Shaping a minibinder against EsxW

How do you grip a helical surface where greasy methionines, leucines and phenylalanines lie among polar and charged groups? A binder has to cover the hydrocarbon without stranding polar atoms that were content in water. That is the problem posed by the ESAT-6-like protein EsxW of Mycobacterium montefiorense.

The target sequence is MTERLTADPRAMRDMATRFDTHAQTVKDKARRMWAAYHTTGEMDQAFINIVDMLHSVRDGLVRAADQYEQTSRQSLGS

Our starting minibinder, 78 residues long, is KKKKKKIKKTTTDESDIHIEKFFKILKKLQKKFKKVRKLVKPIANTPPPGPEALEPLLKAIEDVDPDLQEIDEIFFPP

The predicted pose of the binder on its target:
């Protein structure tokens, strides 16, 4: 009950930010690995896929937060 | 030849193990984020979302942190 998991726009934006931070972390680790090692094409593609997925999740959460905010303002008398 | 798994870089045993672990972690992350993306799509399309829609995202965020830290420890130990 007290899980503090709410479906408000701020929680959704916070989650989006955390996924975006993970995307930046993955990009930073990929750059460090490319500088230190010569990676394979498979590894490069995996990095790209993960960053793309993280950005897709970020964008979806931001969109959800925007829509929820719009709905909440209408309900709360904005 | 020398069962270096599926890693092209075979400079050292420790390096081979790190690259293999790294690739496994990347594939695990791809699966996790693919699932998260599937969860986010309904949230963005059906506002306002209930708490049950956000709980798996929060768990996914928490599950990813150790994987990212493990990557860092593999290639860039303190």
């Amino acid at each position: 009950m007290t899980e503090r998991l709410t479906a408000d726009p701020r929680a959704m934006r916070d989650m989006a930010t955390r996924f975006d931070t993970h995307a930046q972390t993955v990009k930073d680790k990929a750059r460090r690995m490319w500088a230190a090692y010569h990676t394979t094409g498979e590894m490069d593609q995996a990095f790209i896929n993960i960053v793309d997925m993280l950005h897709s999740v970020r964008d979806g959460l931001v969109r959800a937060a925007d829509q929820y905010e719009q709905t909440s303002r209408q309900s709360l008398g904005s | 030849k020398k069962k270096k798994k599926k890693i092209k870089k075979t400079t050292t045993d420790e390096s081979d193990i790190h690259i293999e672990k790294f690739f496994k972690i990347l594939k695990k992350l791809q699966k996790k984020f693919k699932k998260v993306r599937k969860l986010v799509k309904p949230i963005a399309n059906t506002p306002p979302p209930g708490p049950e829609a956000l709980e798996p995202l929060l768990k996914a965020i928490e599950d990813v942190d150790p994987d990212l830290q493990e990557i860092d420890e593999i290639f860039f130990p303190p």

The structures and binding effects here all come from computation, and they may be mistaken. The binder lays two helices against the target. Every mutation is made in the binder, and every mutant is compared with the template, the best design so far.

We begin with Phe23→Tyr, in the first helix, where the phenylalanine rests on the target's Glu42 and Met43. The mutation is predicted to be tolerated. Tyrosine keeps the Met43 contact, and its hydroxyl finds no evident partner. The template stays.

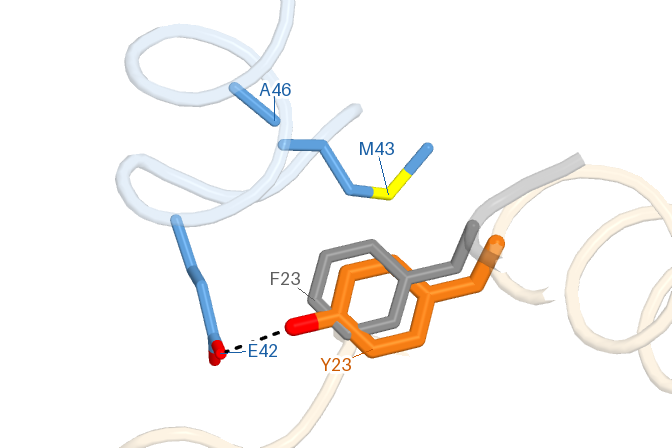
Phe23→Tyr beside the target's Glu42, Met43 and Ala46, with the old side chain gray, the new one orange and target residues blue. These views use one predicted model apiece and draw its polar contacts as dashes; the text follows the consensus of the predictions, so the two can differ.

Lys3→Tyr changes a residue near the amino terminus that has no steady contact with the target. Predicted binding is about the same. The tyrosine makes no lasting contact either, which probably explains the indifference, and we keep lysine.

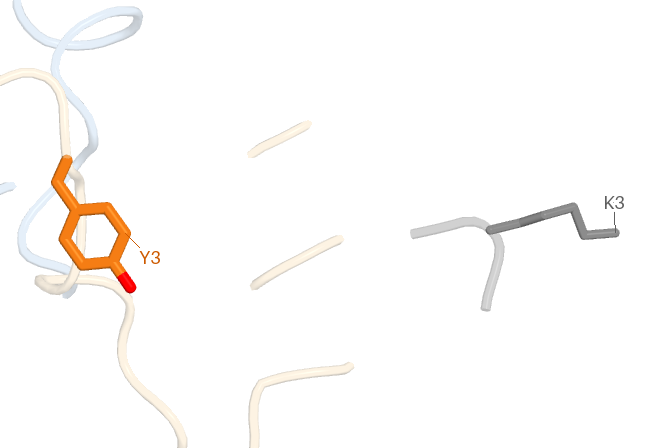
Lys3→Tyr, with the old binder laid onto the new pose and no target residue near enough to draw.

Next comes Arg37→Asn/Ala44→Gln/Glu55→Met. The arginine lies against the target's Val57, the alanine's backbone hydrogen-bonds to Gln67, and the glutamate touches Leu5. This mutant is about as likely to bind, by the model. The pose shifts: Asn37 only grazes the target, Gln44 meets its Arg63, and Met55 has no steady partner. The original contacts seem dispensable, but the template stands.

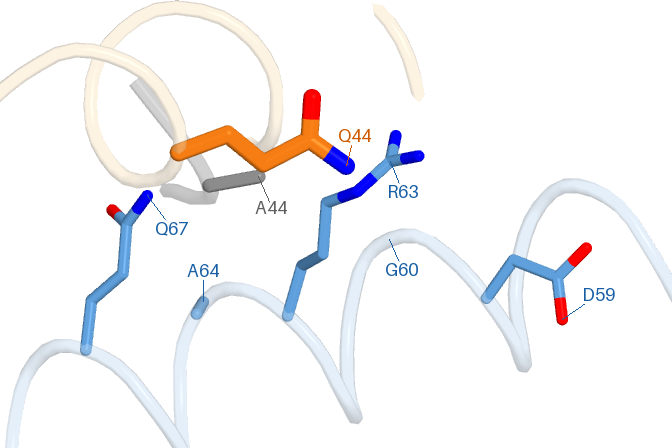
Ala44→Gln near the target's Gly60, Arg63, Ala64 and Gln67.

In Leu26→Ile/Pro48→Ala/Leu68→Glu, the first leucine covers the target's Ala46, Phe47 and Ile50, and the proline sits on Tyr68. The second leucine touches the target's His22 and Thr25, with a backbone hydrogen bond to Lys29. The set is predicted to be tolerated. Again the binder shifts, with Ile26 giving up the target's Phe47, Ala48 meeting Thr71 and Glu68 losing steady contact. Fresh packing elsewhere may compensate. We carry none of it forward.

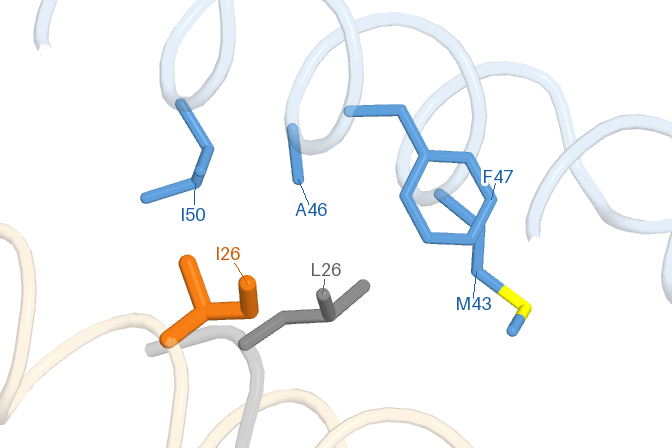
Leu26→Ile facing the target's Met43, Ala46, Phe47 and Ile50.

Leu26→Val/Leu68→Met revisits those two leucines, at the target's Ile50 and His22 patches. Predicted binding hardly moves. Valine retains only Ile50 and methionine only His22, while the binder's Asp65 gains a salt bridge to the target's Arg18, perhaps offsetting the thinner packing. The template is unchanged.

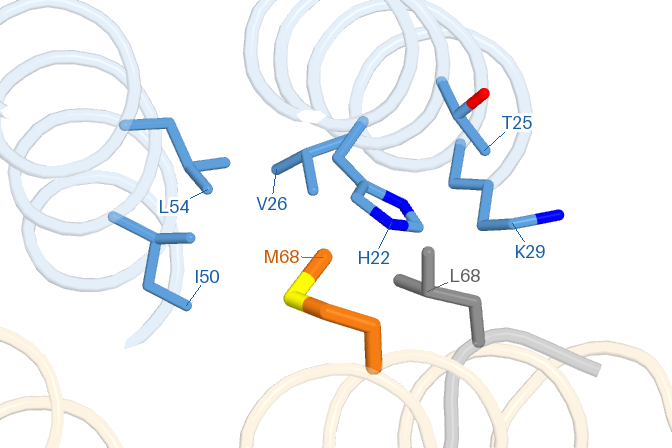
Leu68→Met near the target's His22, Thr25, Val26 and Lys29.

Now take Leu29→Ile, in the first helix, where leucine presses on the target's Ile50. This is a better predicted binder, and it becomes the template. Isoleucine touches the same partner, but farther off the binder's Phe75 gains packing on the target's Met43 and a backbone hydrogen bond to Tyr37. Branching closer to the backbone may subtly reseat the helices, though the local contact alone does not explain the gain.

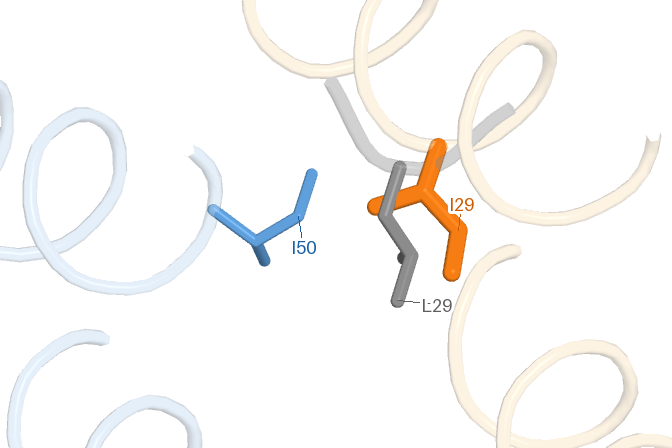
Leu29→Ile against the target's Ile50.

Pro48→Phe replaces the proline that rests on the target's Tyr68, in the loop between the binder's helices. The model finds binding neither more nor less likely. The new ring only brushes Tyr68, so its extra surface apparently goes unused. Proline stays.

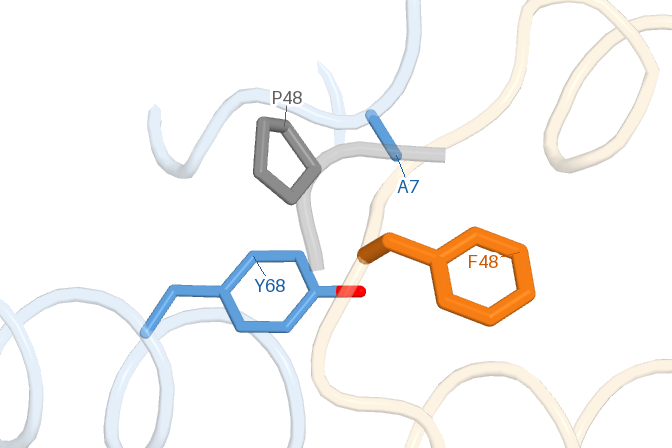
Pro48→Phe with the target's Ala7 and Tyr68.

Consider Phe22→Val/Phe23→Tyr/Thr46→Asn. In the current template Phe22 spans the target's Met33, Met43, Ala46 and Phe47, Phe23 covers Glu42, Met43 and Ala46, and Thr46 has no steady partner. The combination is predicted to be advantageous, and we adopt it. Val22 keeps only the target's Met43, Tyr23 keeps all three partners, and Asn46 remains free. The binder's Leu26 regains contact with the target's Phe47, so a smaller neighbor may let the helix settle. Tyr23 alone was neutral earlier, but we cannot assign the credit here.

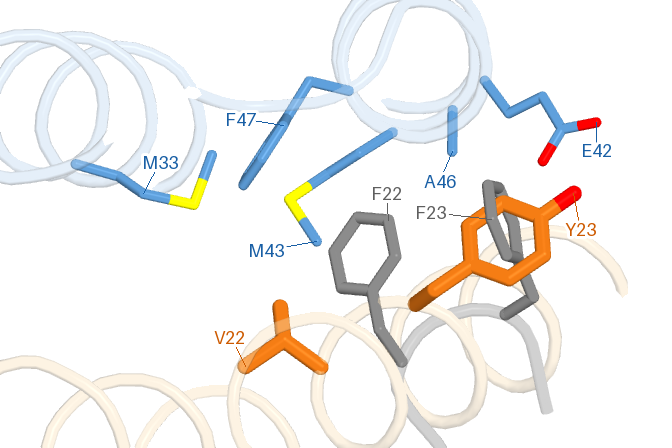
Phe22→Val/Phe23→Tyr among the target's Met33, Glu42, Met43, Ala46 and Phe47.

Phe33→Tyr/Phe75→Ala alters one ring on each helix. Phe33 sits among the target's Phe19, Ile50, Met53 and Leu54, while Phe75 touches Met33, Tyr37 and Met43. Predicted binding is far stronger, giving us a new template. Tyr33 preserves the packing and adds a hydrogen bond to the target's His22. Ala75 gives up Met43 but keeps the backbone bond to the target's Tyr37, which now also meets the binder's Ser15 and Ile19. A satisfied hydroxyl and extra room around Tyr37 are both plausible causes, and this mutant cannot separate them.

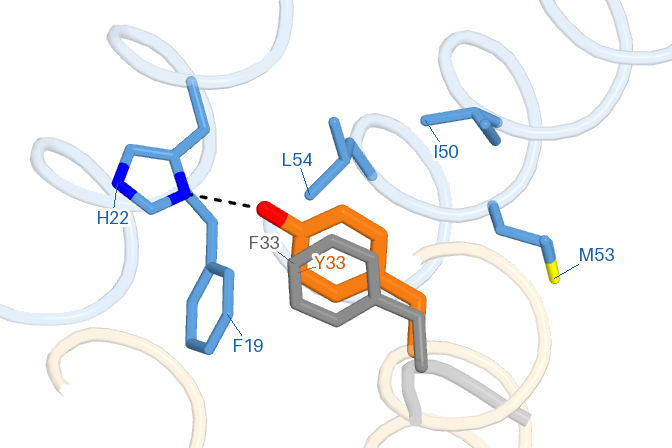
Phe33→Tyr amid the target's Phe19, His22, Ile50, Met53 and Leu54.

Leu68→Glu now appears by itself, replacing a leucine that lies on the target's His22 and Lys29. The mutation is predicted to be damaging, so leucine stays. Glutamate hydrogen-bonds to His22, but the binder's Asp65 loses its own bond to that histidine, and Val64 loses its contact there. Glu68 was tolerated in an earlier combination, where it had no steady contact, so the cost may come from disturbing this particular arrangement.

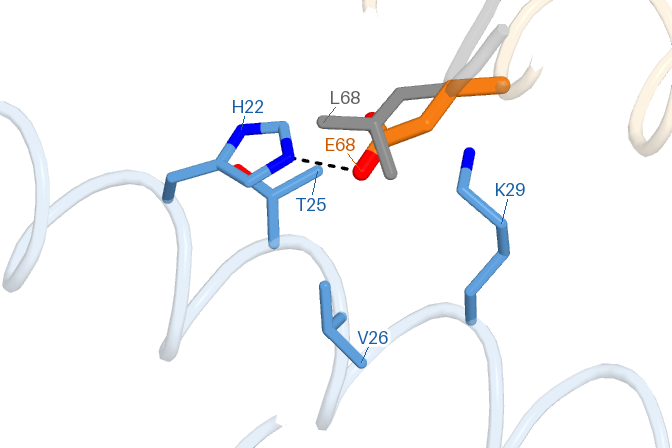
Leu68→Glu beside the target's His22, Thr25, Val26 and Lys29.

With Ile19→Phe/Ala75→Leu we enlarge two residues flanking the target's Tyr37; the isoleucine also touches Met43, and the alanine Met33. The mutant is far less likely to bind, by the model, and is dropped. Phe19 reaches the target's His38 and Thr39, and Leu75 keeps the alanine's contacts. Yet the binder's Ser15 and His18 both lose Tyr37, a hydrogen bond included. Crowding by either newcomer is a reasonable guess.

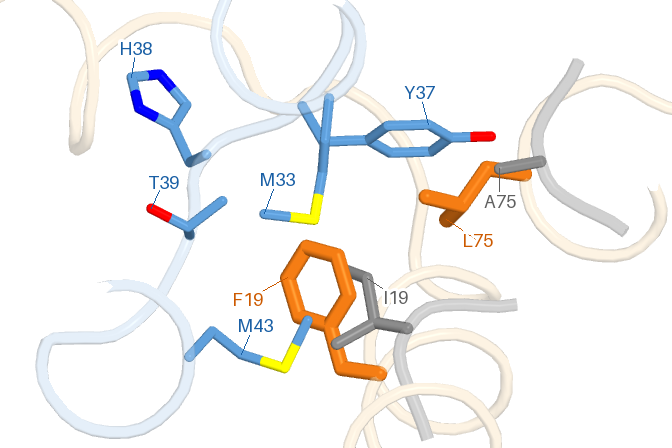
Ile19→Phe/Ala75→Leu around the target's Met33, Tyr37, His38, Thr39 and Met43.

In Pro51→Met/Phe76→Arg, the proline starts the second helix and skims the target's Leu5, Thr6 and Ala7, while the phenylalanine leans on Arg32 and Met33. This is a much poorer predicted binder. The pose is different altogether, with Met51 on the target's Tyr37 and Arg76 scarcely reaching Arg4. Putting a positive charge beside Arg32 could be responsible, as could losing the ring or the proline. We keep the template.

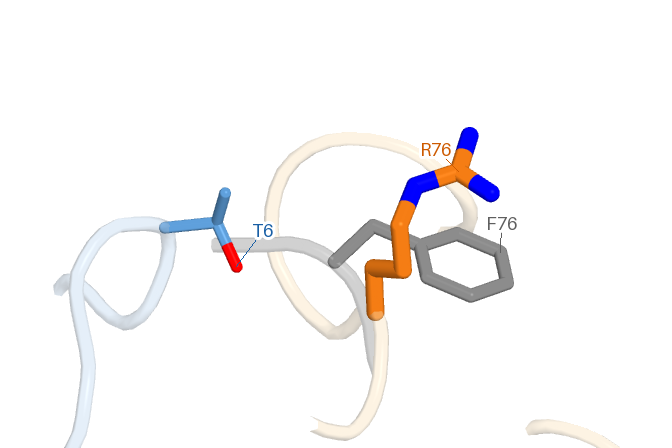
Phe76→Arg near the target's Thr6, with the old binder laid onto the new pose.

Val22→Ile/Ile29→Leu/Phe76→Tyr is chemically conservative. Valine touches the target's Met33 and Met43, isoleucine Ile50, and phenylalanine Arg32 and Met33. Predicted binding is weaker, and all three are discarded. Positions 22 and 29 keep their partners, while Tyr76 hydrogen-bonds to the backbone of the target's Arg32 but leaves Met33. Undoing the earlier gain at position 29 may contribute, although it is not isolated here.

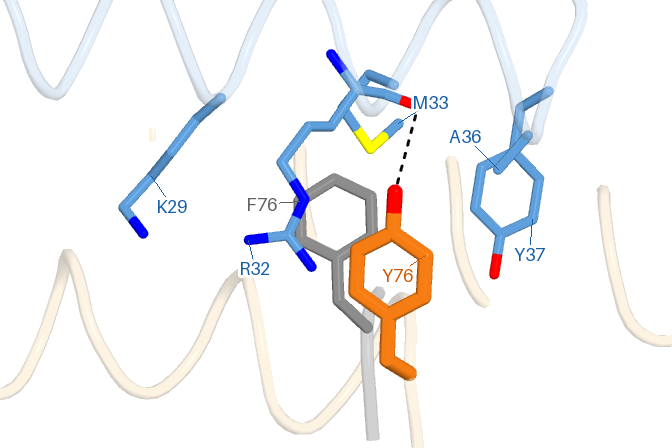
Phe76→Tyr by the target's Lys29, Arg32, Met33, Ala36 and Tyr37.

Then there is Lys34→Met/Val36→Trp, in the first helix. The lysine just brushes the target's Met53, and the valine fits against Phe19 and Val57. The pair is predicted to be severely damaging, and the template stands. Met34 does settle on the target's Met53, but Trp36 finds no steady contact, and the binder's Tyr33 loses its bond to His22. Tryptophan may simply be too big for the valine's place.

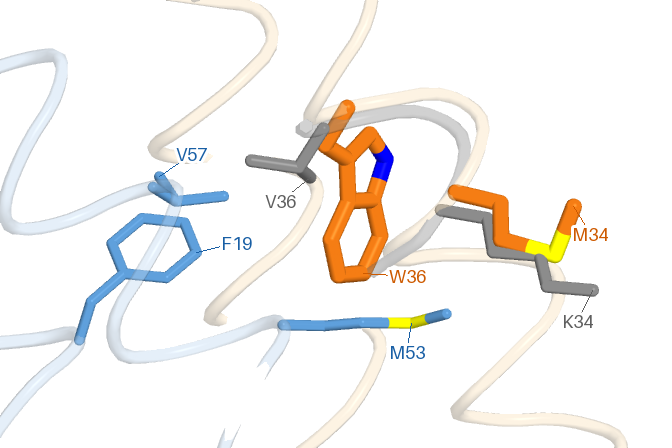
Lys34→Met/Val36→Trp with the target's Phe19, Met53 and Val57.

Pro51→Lys/Leu58→Trp changes the proline skimming the target's amino-terminal loop and a leucine resting on its Leu5. The two are predicted to be tolerated. Lys51 forms a backbone-to-backbone hydrogen bond with that Leu5, and Trp58 lies on the target's Met15 and Arg18. There seems to be room for bulk here, but other packing is lost, and we keep neither mutation.

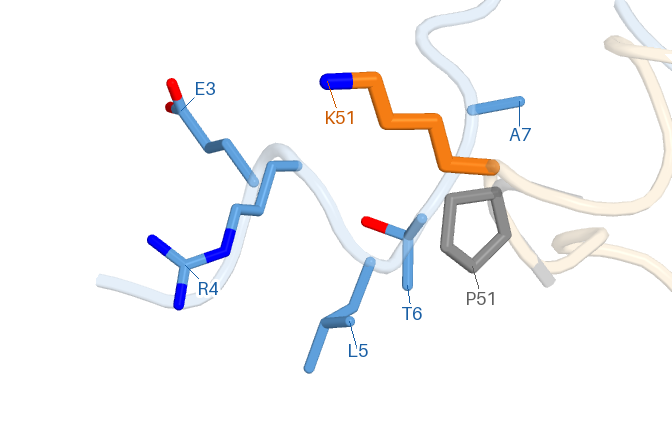
Pro51→Lys along the target's Glu3, Arg4, Leu5, Thr6 and Ala7.

Ile61→Asn puts an amide in the second helix, where isoleucine touches the target's Met15, Arg18, Phe19 and His22. The mutant is more likely to bind, by the model, and becomes the template. Asparagine stays against Phe19 and His22 and hydrogen-bonds to the histidine, while the binder's Leu58 takes over Met15 and Arg18. The likely benefit is a polar partner for His22 with the neighboring hydrocarbon still covered.

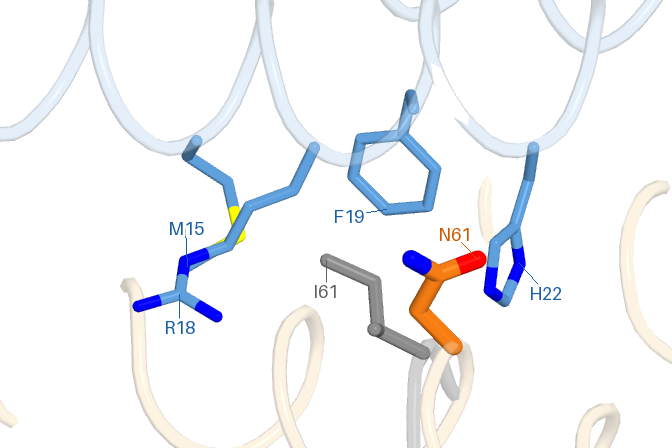
Ile61→Asn facing the target's Met15, Arg18, Phe19 and His22.

In Leu54→Phe/Glu55→Gln/Lys59→Asp, only the leucine has steady partners, the target's Ala11 and Met12. The result is a poorer predicted binder, which we set aside. Phe54 trades Ala11 for the target's Met15 and Leu61, and the other two positions still make no lasting contact. The ring may fit awkwardly, though the altered charges could matter too.

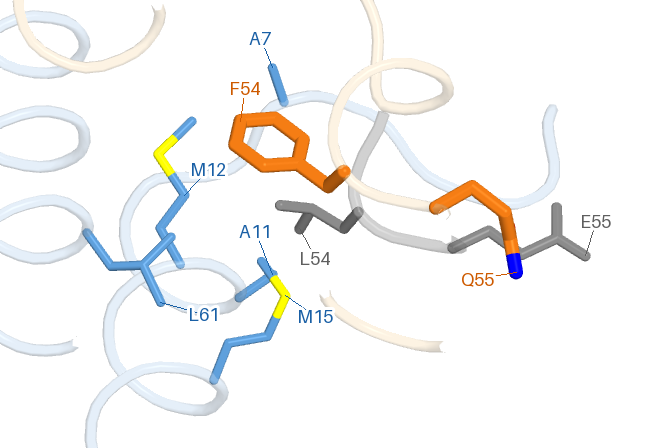
Leu54→Phe/Glu55→Gln near the target's Ala7, Ala11, Met12, Met15 and Leu61.

Ile43→Leu/Ala44→Gln sits at the end of the first helix, where both residues make only glancing contact around the target's Ala64. Predicted binding is essentially unchanged. Leu43 remains peripheral and Gln44 rests on the target's Gly60, suggesting that this edge asks little of its side chains. The template stays.

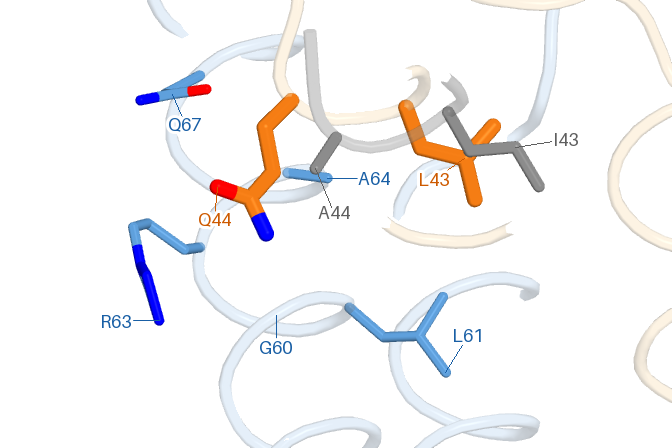
Ile43→Leu/Ala44→Gln beside the target's Gly60, Leu61, Arg63, Ala64 and Gln67.

Ile19→Leu/Pro51→Asp/Leu54→Phe replaces an isoleucine on the target's Tyr37 and Met43, a proline now without steady contact, and the leucine on Ala11 and Met12. The mutations are predicted to be damaging and are not kept. Leu19 holds the same partners, Asp51 has none, and Phe54 spreads over the target's Ala7, Met12 and Met15, while the binder's Leu57 loses the target's Leu61. Both mutants carrying Phe54 fare worse, which makes it a suspect without proving the case.

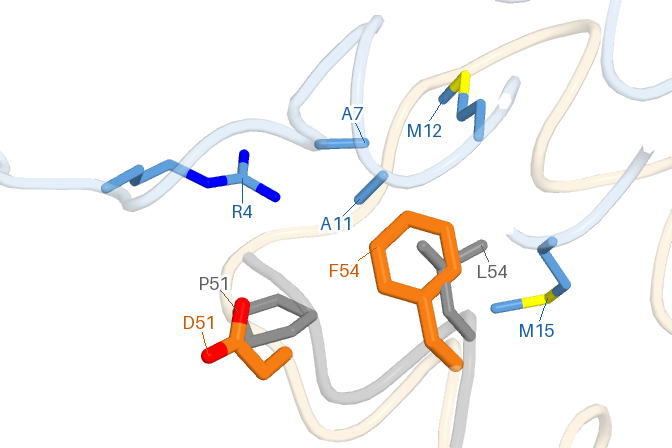
Pro51→Asp/Leu54→Phe near the target's Arg4, Ala7, Ala11, Met12 and Met15.

The best design overall therefore carries Phe22→Val/Phe23→Tyr/Leu29→Ile/Phe33→Tyr/Thr46→Asn/Ile61→Asn/Phe75→Ala. It is a far better predicted binder than the start, and its interface is modelled with confidence.

Its sequence is KKKKKKIKKTTTDESDIHIEKVYKILKKIQKKYKKVRKLVKPIANNPPPGPEALEPLLKANEDVDPDLQEIDEIAFPP

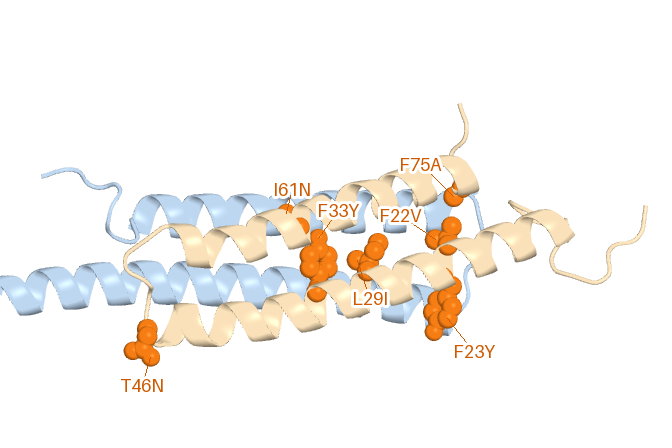
The whole final complex, with the target pale blue, the binder pale orange and side chains that differ from the start as orange spheres.

So what does EsxW want? The predictions favor a stripe of modestly sized hydrophobic side chains on the first helix: Ile19, Val22, Leu26, Ile29, Val36 and Val40, covering the target from Met43 through Ile50 to Leu61, with Phe19 alongside. Within that stripe, the binder's Tyr33 supplies a ring for packing and a hydroxyl for the target's His22, which also bonds to Asn61 and Asp65 of the second helix. Around those polar partners, the favored design keeps leucines at 54, 57, 58 and 68. It pairs Asp72 with the target's Lys29, lays Phe76 on Arg32 and Met33, and has a small Ala75, which lets the backbone bond to the target's Tyr37 while leaving room for His18 to do likewise.

The predictions argue against glutamate at binder position 68 once the His22 network is in place. More tentatively, since these mutations came in groups, they disfavor extra bulk at 19, 36, 54 and 75, and replacing Phe76. Above all, they favor judging a new contact by what happens to its neighbors.